# Mutating a nanobody against an ABM domain-containing protein

Target, an ABM domain-containing protein from Streptomycetaceae: MKAMIAWWDLGASQQTAGTLRAFIREEAGKSWSHIPGLVLKFWISSPEQNRWGAVLIWESAEAAGAARLPRSAAEIIGHPLDFREWFDVEATVEGDHGLPSLDGLGPALQPPPEQPGT

Starting nanobody, numbered sequentially along its chain: QVQLQESGGGLVQPGGSLRLSCAASGFYDINYDTYWVRQAPEKGLEWVSIIDVLTREKYYADSVKGRFTVSRDNAKNTLYLQMNSLKPEDAAQYYCAKGKRPLSTLKIAVRGQGTQVTVSS

Backbone model:
Amino acid sequence: MKAMIAWWDLGASQQTAGTLRAFIREEAGKSWSHIPGLVLKFWISSPEQNRWGAVLIWESAEAAGAARLPRSAAEIIGHPLDFREWFDVEATVEGDHGLPSLDGLGPALQPPPEQPGT
Amino acid sequence: QVQLQESGGGLVQPGGSLRLSCAASGFYDINYDTYWVRQAPEKGLEWVSIIDVLTREKYYADSVKGRFTVSRDNAKNTLYLQMNSLKPEDAAQYYCAKGKRPLSTLKIAVRGQGTQVTVSS
């Protein structure tokens, strides 16, 4: 089992966390849910550091290398990843939480609230 | 375990073209992207192009953007660099390499012996 952490520094990009949330919501978010061997993906940001990235957990290195990935945020960010590192997953524990699923969480994947008069 | 061998360098006139080849055993290692890098005499290594190991997206240094194109023939396990509109500033030893990010440190884990590109009238 492999973990990967990656990010872009957005200082040289026209993109922001806001535009990248819209990119996930409208184009990229669902296309990741059908990738064989992907255990979990979550997107991360640091507004203070002006960074956007993700954490991916894969069943194996072979699964990650064989995957056909959706459209990358790199195309719209306009430059390659500034950071990427791979780790062996040595152990896992699922905590005691009230969440029914980890799928669809976070501000980018939740539908906008319904507004009166729209 | 990865072995890399560059070829296709030579002498060209300014504005000329060359195609470099890199024969490799095993392109896949999720830890490393695939690079073309170059080194002019008494200079450090400069990255020229990247192929991302996961996304397969291609990136170019600003100095070569629009003139150079990287490609891969997976059946032959071969990487190519098409160099068009060559300038005297492009003269260097060219290497294909496996490396890590960040690009500012240019951490090269493995490279071949390189191939020389000379640009002169």

All structures here are computed, and every effect on binding is a prediction drawn from them, not a measurement.

## Round 1: D52Q

D52Q replaced an acid in the nanobody's CDR2 with a longer, neutral amide. The starting design, which served as the parent, could not be placed reliably on the target, so the partners of D52 were unknown.

Computed binding went down, and the mutation was dropped. The variant's placement was also uncertain, leaving no contacts to explain the loss.

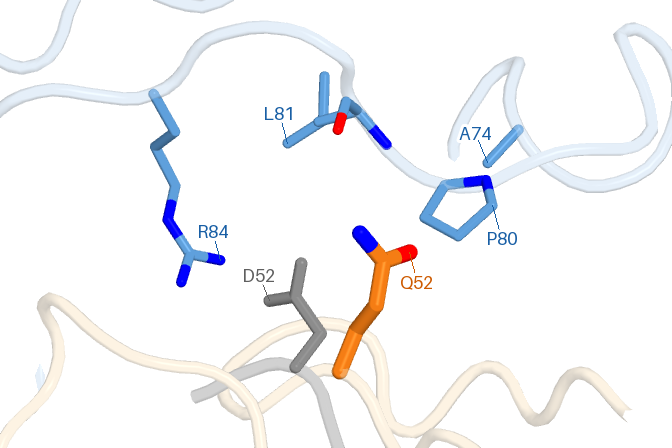
D52Q near target A74, P80, L81 and R84, with the old side chain in gray, the new one in orange and target residues in blue. Each close-up shows one of several predicted models, with close polar atoms joined by dashes; the text follows the consensus of the predictions, so the two can differ.

## Round 2: D33P/D52G/Y59H

This round put a rigid proline in CDR1, and a flexible glycine and a smaller aromatic ring in CDR2. None of the original residues had assignable contacts.

The combination was predicted to be damaging, and no clear binding mode emerged. Losing two acids, altering loop flexibility or shrinking the ring could each have contributed.

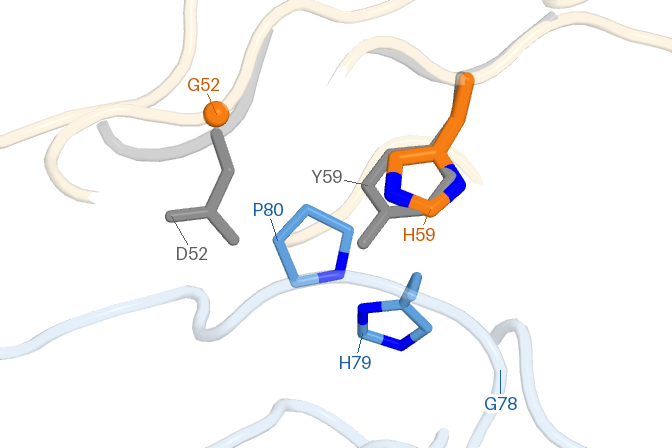
Y59H and D52G with target G78, H79 and P80, the parent overlaid on the variant's pose.

## Round 3: T55Q

In CDR2, the short, branched T55, whose partners were unknown, became a more flexible glutamine.

Computed binding fell. The model gave no dependable complex from which to read a cause.

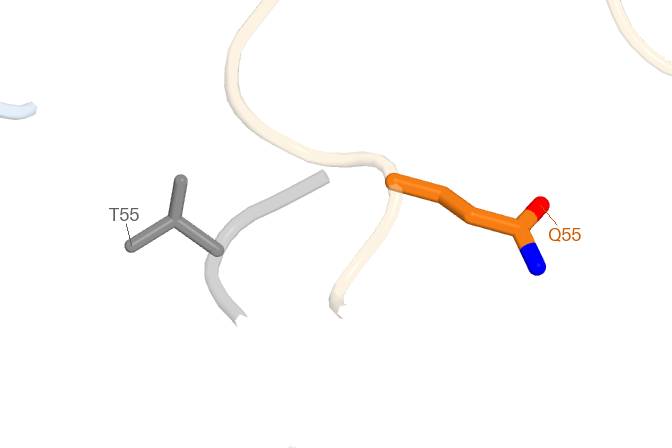
T55Q, with the parent overlaid on the variant's pose and no target residue near enough to draw.

## Round 4: L54F

L54F exchanged a CDR2 leucine with no established contacts for a larger, aromatic hydrophobe.

The mutation was predicted to be tolerated, with binding about level, so the parent stayed. F54 lay against target M4, L56, W58, L69 and W86. This nonpolar patch appeared to have room for a ring, although occupying it brought no clear gain.

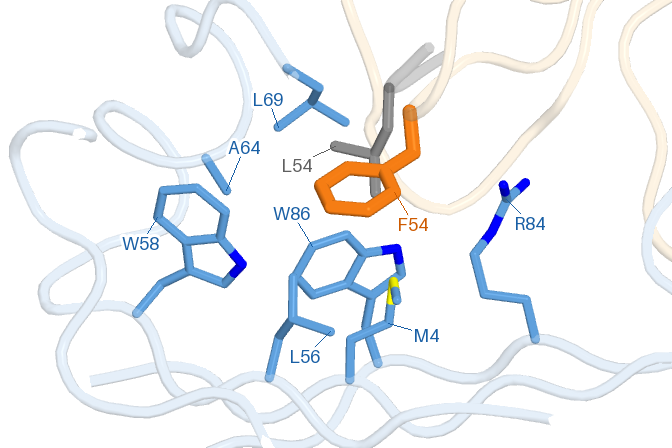
L54F among target M4, L56, W58, A64, L69, R84 and W86.

## Round 5: D33N

D33N removed a negative charge from CDR1 while nearly preserving the side chain's shape. What D33 touched in the parent was unresolved.

The change was predicted to be damaging. The variant had no trustworthy pose, but a loss from so conservative a swap suggested that the charge mattered.

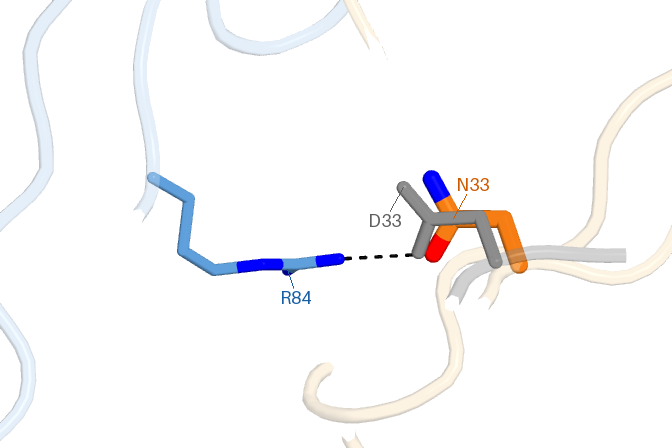
D33N beside target R84.

## Round 6: N31W

The small, polar N31 of CDR1, also without defined partners, became a bulky tryptophan.

Computed binding went down. The ring may have been hard to accommodate, though the complex was too uncertain to show this.

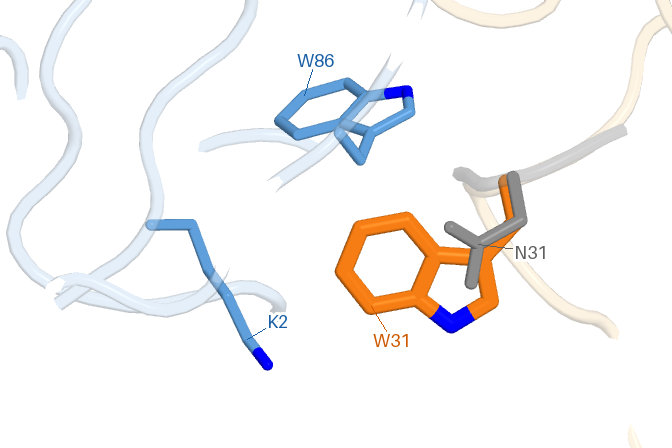
N31W with target K2 and W86.

## Round 7: D33N/L54V/R56S

D33N in CDR1 was combined with two shorter CDR2 side chains, one of which removed a positive charge. The parent offered no reliable contacts at these sites.

Together they lowered computed binding, and the pose remained unsettled. D33N had been unfavorable alone, so the result said little about the other two mutations.

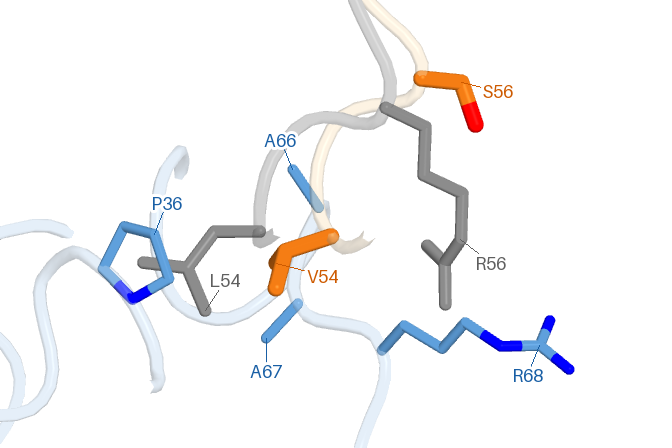
L54V and R56S with target P36, A66, A67 and R68, the parent overlaid on the variant's pose.

## Round 8: I30V/L54I/Y59M

These mutations trimmed I30 in CDR1 and, in CDR2, moved the branch of L54 and replaced the ring of Y59 with a flexible chain. The original contacts were undetermined.

The set was predicted to be damaging. Keeping hydrophobic character was apparently insufficient, but no credible pose showed why.

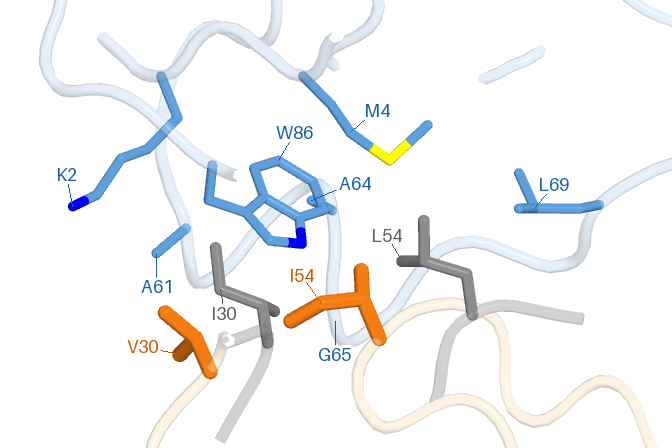
L54I and I30V with target K2, M4, A61, A64, G65, L69 and W86.

## Round 9: I30T

I30T kept a branched side chain in CDR1 but made it smaller and more polar. I30 still had no known partners.

Computed binding dropped, and the starting design remained the parent. Lost hydrophobic surface was a possible cause, unconfirmed by any contacts.

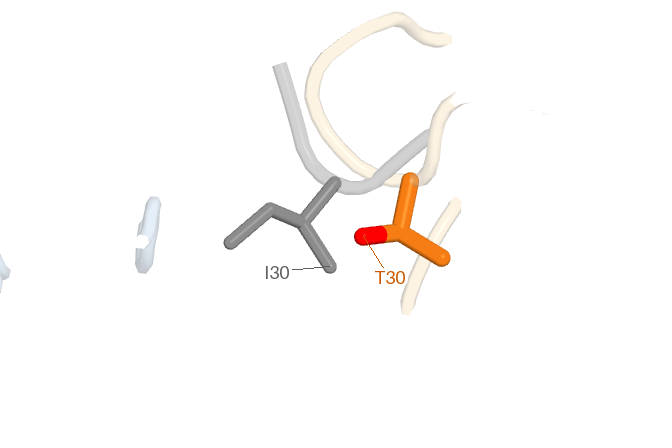
I30T, with the parent superposed on the variant's pose and no target residue within drawing range.

## Round 10: E57L

E57L replaced a CDR2 glutamate, whose surroundings on the target were unresolved, with a nonpolar leucine.

Computed binding went up sharply, and this variant became the parent. The nanobody now had a defined pose, with L57 resting on the helical target residues A74 and E75. Glutamate had probably been repelled by E75, whereas leucine could pack against the alanine and the carbon portion of the acidic side chain.

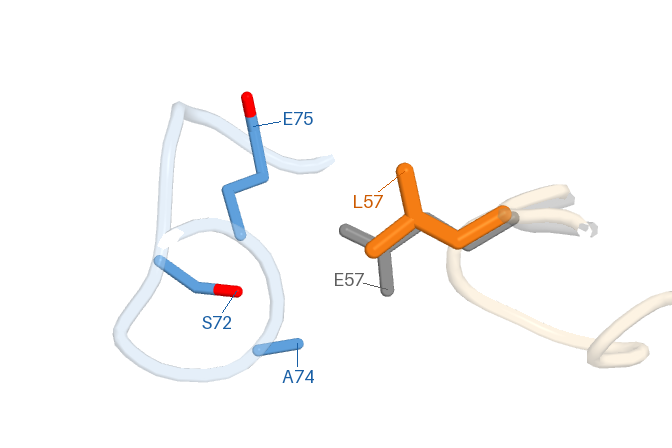
E57L beside target S72, A74 and E75.

## Round 11: T34L/K58L/R101M

Each CDR received a hydrophobic residue. T34 in CDR1 and K58 in CDR2 had made no lasting target contact. R101 in CDR3 had packed against target L81 and hydrogen-bonded to its backbone, while lying near the like charge of target R84.

The trio was predicted to be tolerated, without a gain, and was not carried forward. L34 and L58 also found no steady partners, while M101 lay on target P80 and L81. Added packing and relief of repulsion may have offset the lost hydrogen bond.

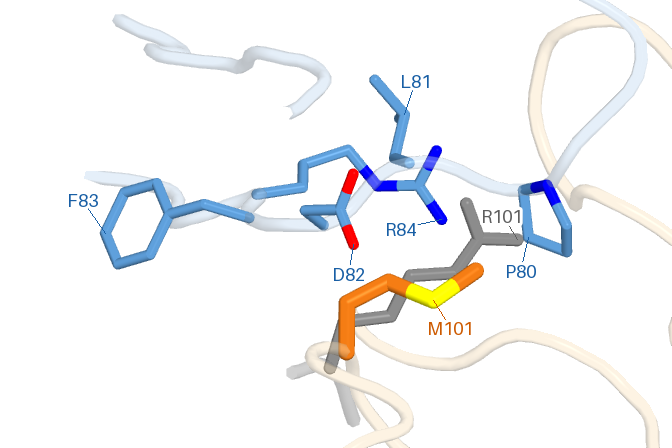
R101M with target P80, L81, D82, F83 and R84.

## Round 12: Y28L/R101L/P102Y

In CDR1, Y28 had rested on target G65. In CDR3, R101 had held target L81 close to the positive R84, and P102 had only grazed target D82. The first two became leucines and the proline became tyrosine.

This combination was predicted to be advantageous and became the parent. L28 kept the G65 contact, L101 met target P80, and Y102 packed against target F83. Nanobody N31 gained a backbone hydrogen bond to target R84, while nanobody L103 left P80 and formed a backbone-to-backbone hydrogen bond with D82.

Replacing proline may have let CDR3 align with the target strand while adding aromatic packing, but the round did not isolate any one mutation.

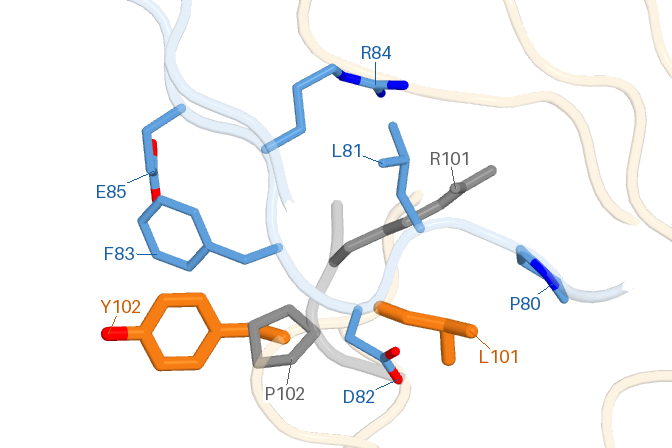
R101L and P102Y along target residues P80 to E85.

## Round 13: L54M/Y59T/L101H

This round changed two CDR2 residues and one in CDR3. L54 had contacted target M4 and W86, Y59 had covered the target loop at G78, H79 and P80, and L101 had also touched P80.

Computed binding fell steeply, so the parent was retained. M54 kept W86 but traded M4 for target W58, A64 and L69. T59 reached only P80, and H101 merely brushed target P80 through F83. Weaker packing around the loop was a plausible cause, though the three effects could not be separated.

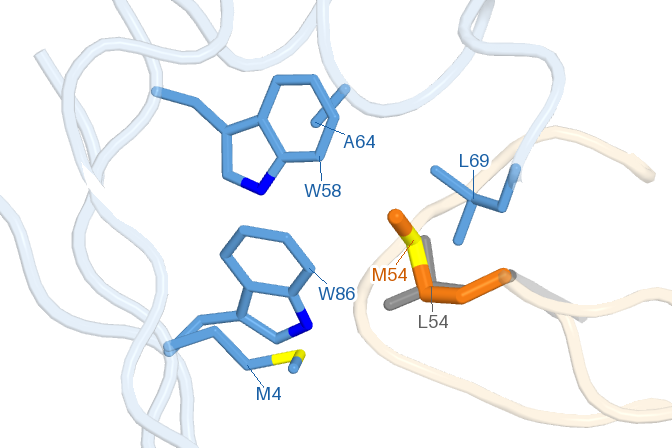
L54M among target M4, W58, A64, L69 and W86.

## Round 14: Y59S

Y59S kept a hydroxyl in CDR2 but removed the ring that had spanned target G78, H79 and P80.

The mutation was predicted to be strongly damaging. S59 touched only P80, and a new contact between nanobody L54 and target A64 did not compensate. The loop seemed to need the reach and broad face of tyrosine.

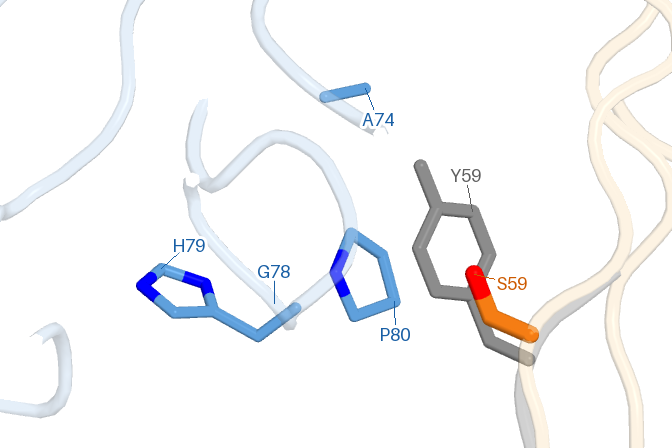
Y59S with target A74, G78, H79 and P80.

## Round 15: Y59A

The same tyrosine, lying across target G78 to P80, was next replaced by a small, nonpolar alanine.

Computed binding again went down by a large margin. Like serine and threonine, A59 retained only the P80 contact. Polar and nonpolar replacements fared alike, pointing to loss of the large ring as the likely cause.

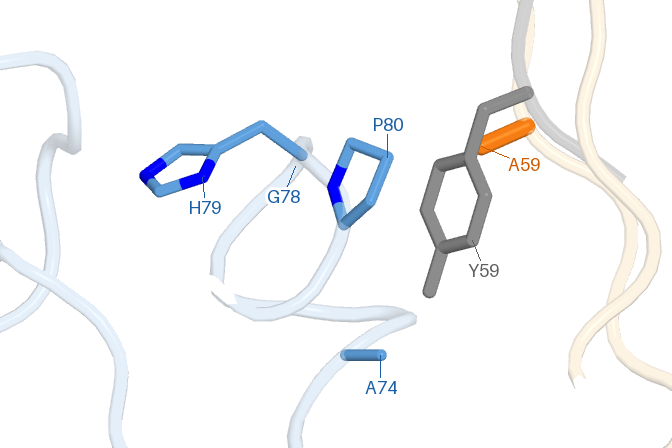
Y59A with target A74, G78, H79 and P80.

## Round 16: L101R

L101R returned arginine to CDR3, where leucine had packed against target P80. L28 and Y102 stayed in place.

Computed binding went up, making this the parent. R101 kept the P80 packing, hydrogen-bonded to the backbone of target P80 and L81, and formed a salt bridge with target D82. Nanobody Y102 gained contact with target W7 and nanobody L103 with D82, although nanobody Y59 lost target G78.

Arginine probably suited this site because its long stem could pack while its charged tip made bonds unavailable to leucine. The result also suggested that the gain in round 12 had come from Y28L, P102Y or both, despite R101L.

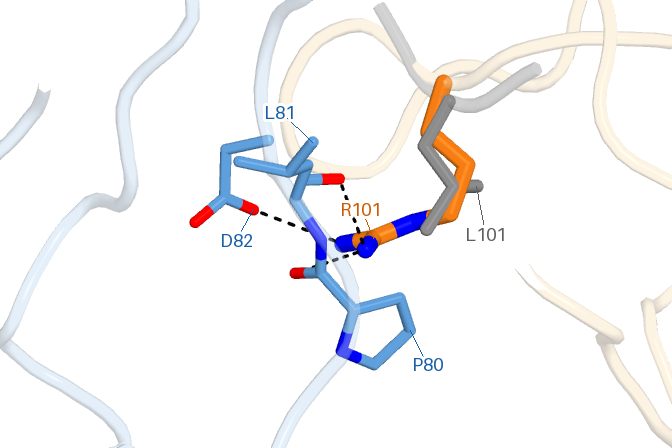
L101R beside target P80, L81 and D82.

## Round 17: N31D/V53A/L54I

These mutations added an acid to CDR1 and reshaped two CDR2 hydrophobes. N31 had leaned on target W86, V53 had skimmed target R84, and L54 had contacted target M4 and W86.

The set was predicted to be damaging and was discarded. D31 kept W86 and made a backbone hydrogen bond to R84, A53 still grazed R84, and I54 kept W86 but exchanged M4 for target L69. L54I had also been in the unfavorable set of round 8, but it was never tested alone, and these contacts did not clearly explain the loss.

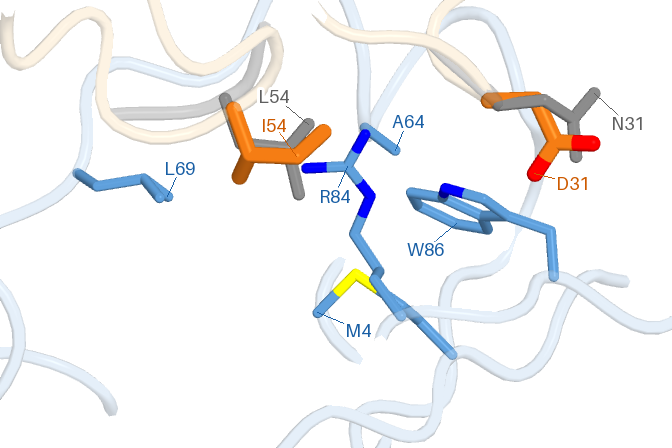
L54I and N31D with target M4, A64, L69, R84 and W86.

## Round 18: R56K

R56K preserved the positive charge of a CDR2 residue that had made only glancing contact with target G65.

The swap was predicted to be tolerated, with essentially unchanged binding, and the parent was kept. K56 had no persistent partner, suggesting that the arginine's contact had contributed little.

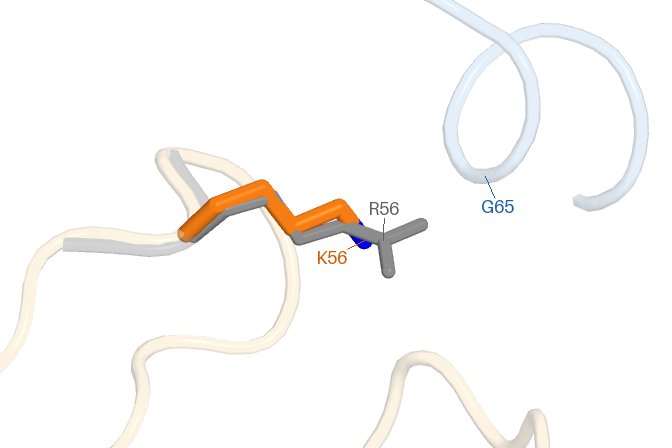
R56K near target G65.

## The final design: Y28L/E57L/P102Y

The best design was the variant from round 16. Its computed binding was far above that of the start, and its interface was modeled with confidence.

Final nanobody: QVQLQESGGGLVQPGGSLRLSCAASGFLDINYDTYWVRQAPEKGLEWVSIIDVLTRLKYYADSVKGRFTVSRDNAKNTLYLQMNSLKPEDAAQYYCAKGKRYLSTLKIAVRGQGTQVTVSS

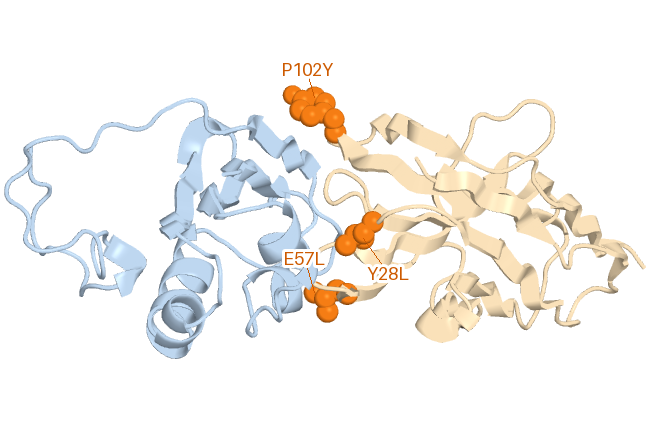
The final complex, with the target in pale blue, the nanobody in pale orange and the side chains of Y28L/E57L/P102Y as orange spheres.

## What this target wants from a binder

The predictions favored three side chains most clearly, each supported by single mutations. Nanobody position 57 did far better with nonpolar leucine than with an acid beside target A74 and E75. Position 59 favored a broad tyrosine ring over target H79 and P80, a proline also contacted by nanobody I50 and framework W47. In the final CDR3, position 101 favored arginine over leucine, reaching target D82 and the nearby backbone, although methionine had been tolerated in an earlier combination.

Along the target strand, the modeled interface paired opposite charges. Nanobody D33 and D52 both formed salt bridges with target R84, which may explain why D33N and D52Q were unfavorable, and nanobody K100 paired with target E85.

Packing completed the site, with less evidence for individual residues. Nanobody Y102 met target W7 and F83, while L103 met target W7, D9 and D82 and bonded to the D82 backbone. Nanobody L28 rested on target G65, and nanobody I30, N31 and L54 gathered around target W86. Position 54 accepted leucine or phenylalanine, and peripheral position 56 accepted arginine or lysine.

The predictions argued against an acid at nanobody position 57, a small residue at 59, neutral amides at 33 or 52, threonine at 30 and tryptophan at 31.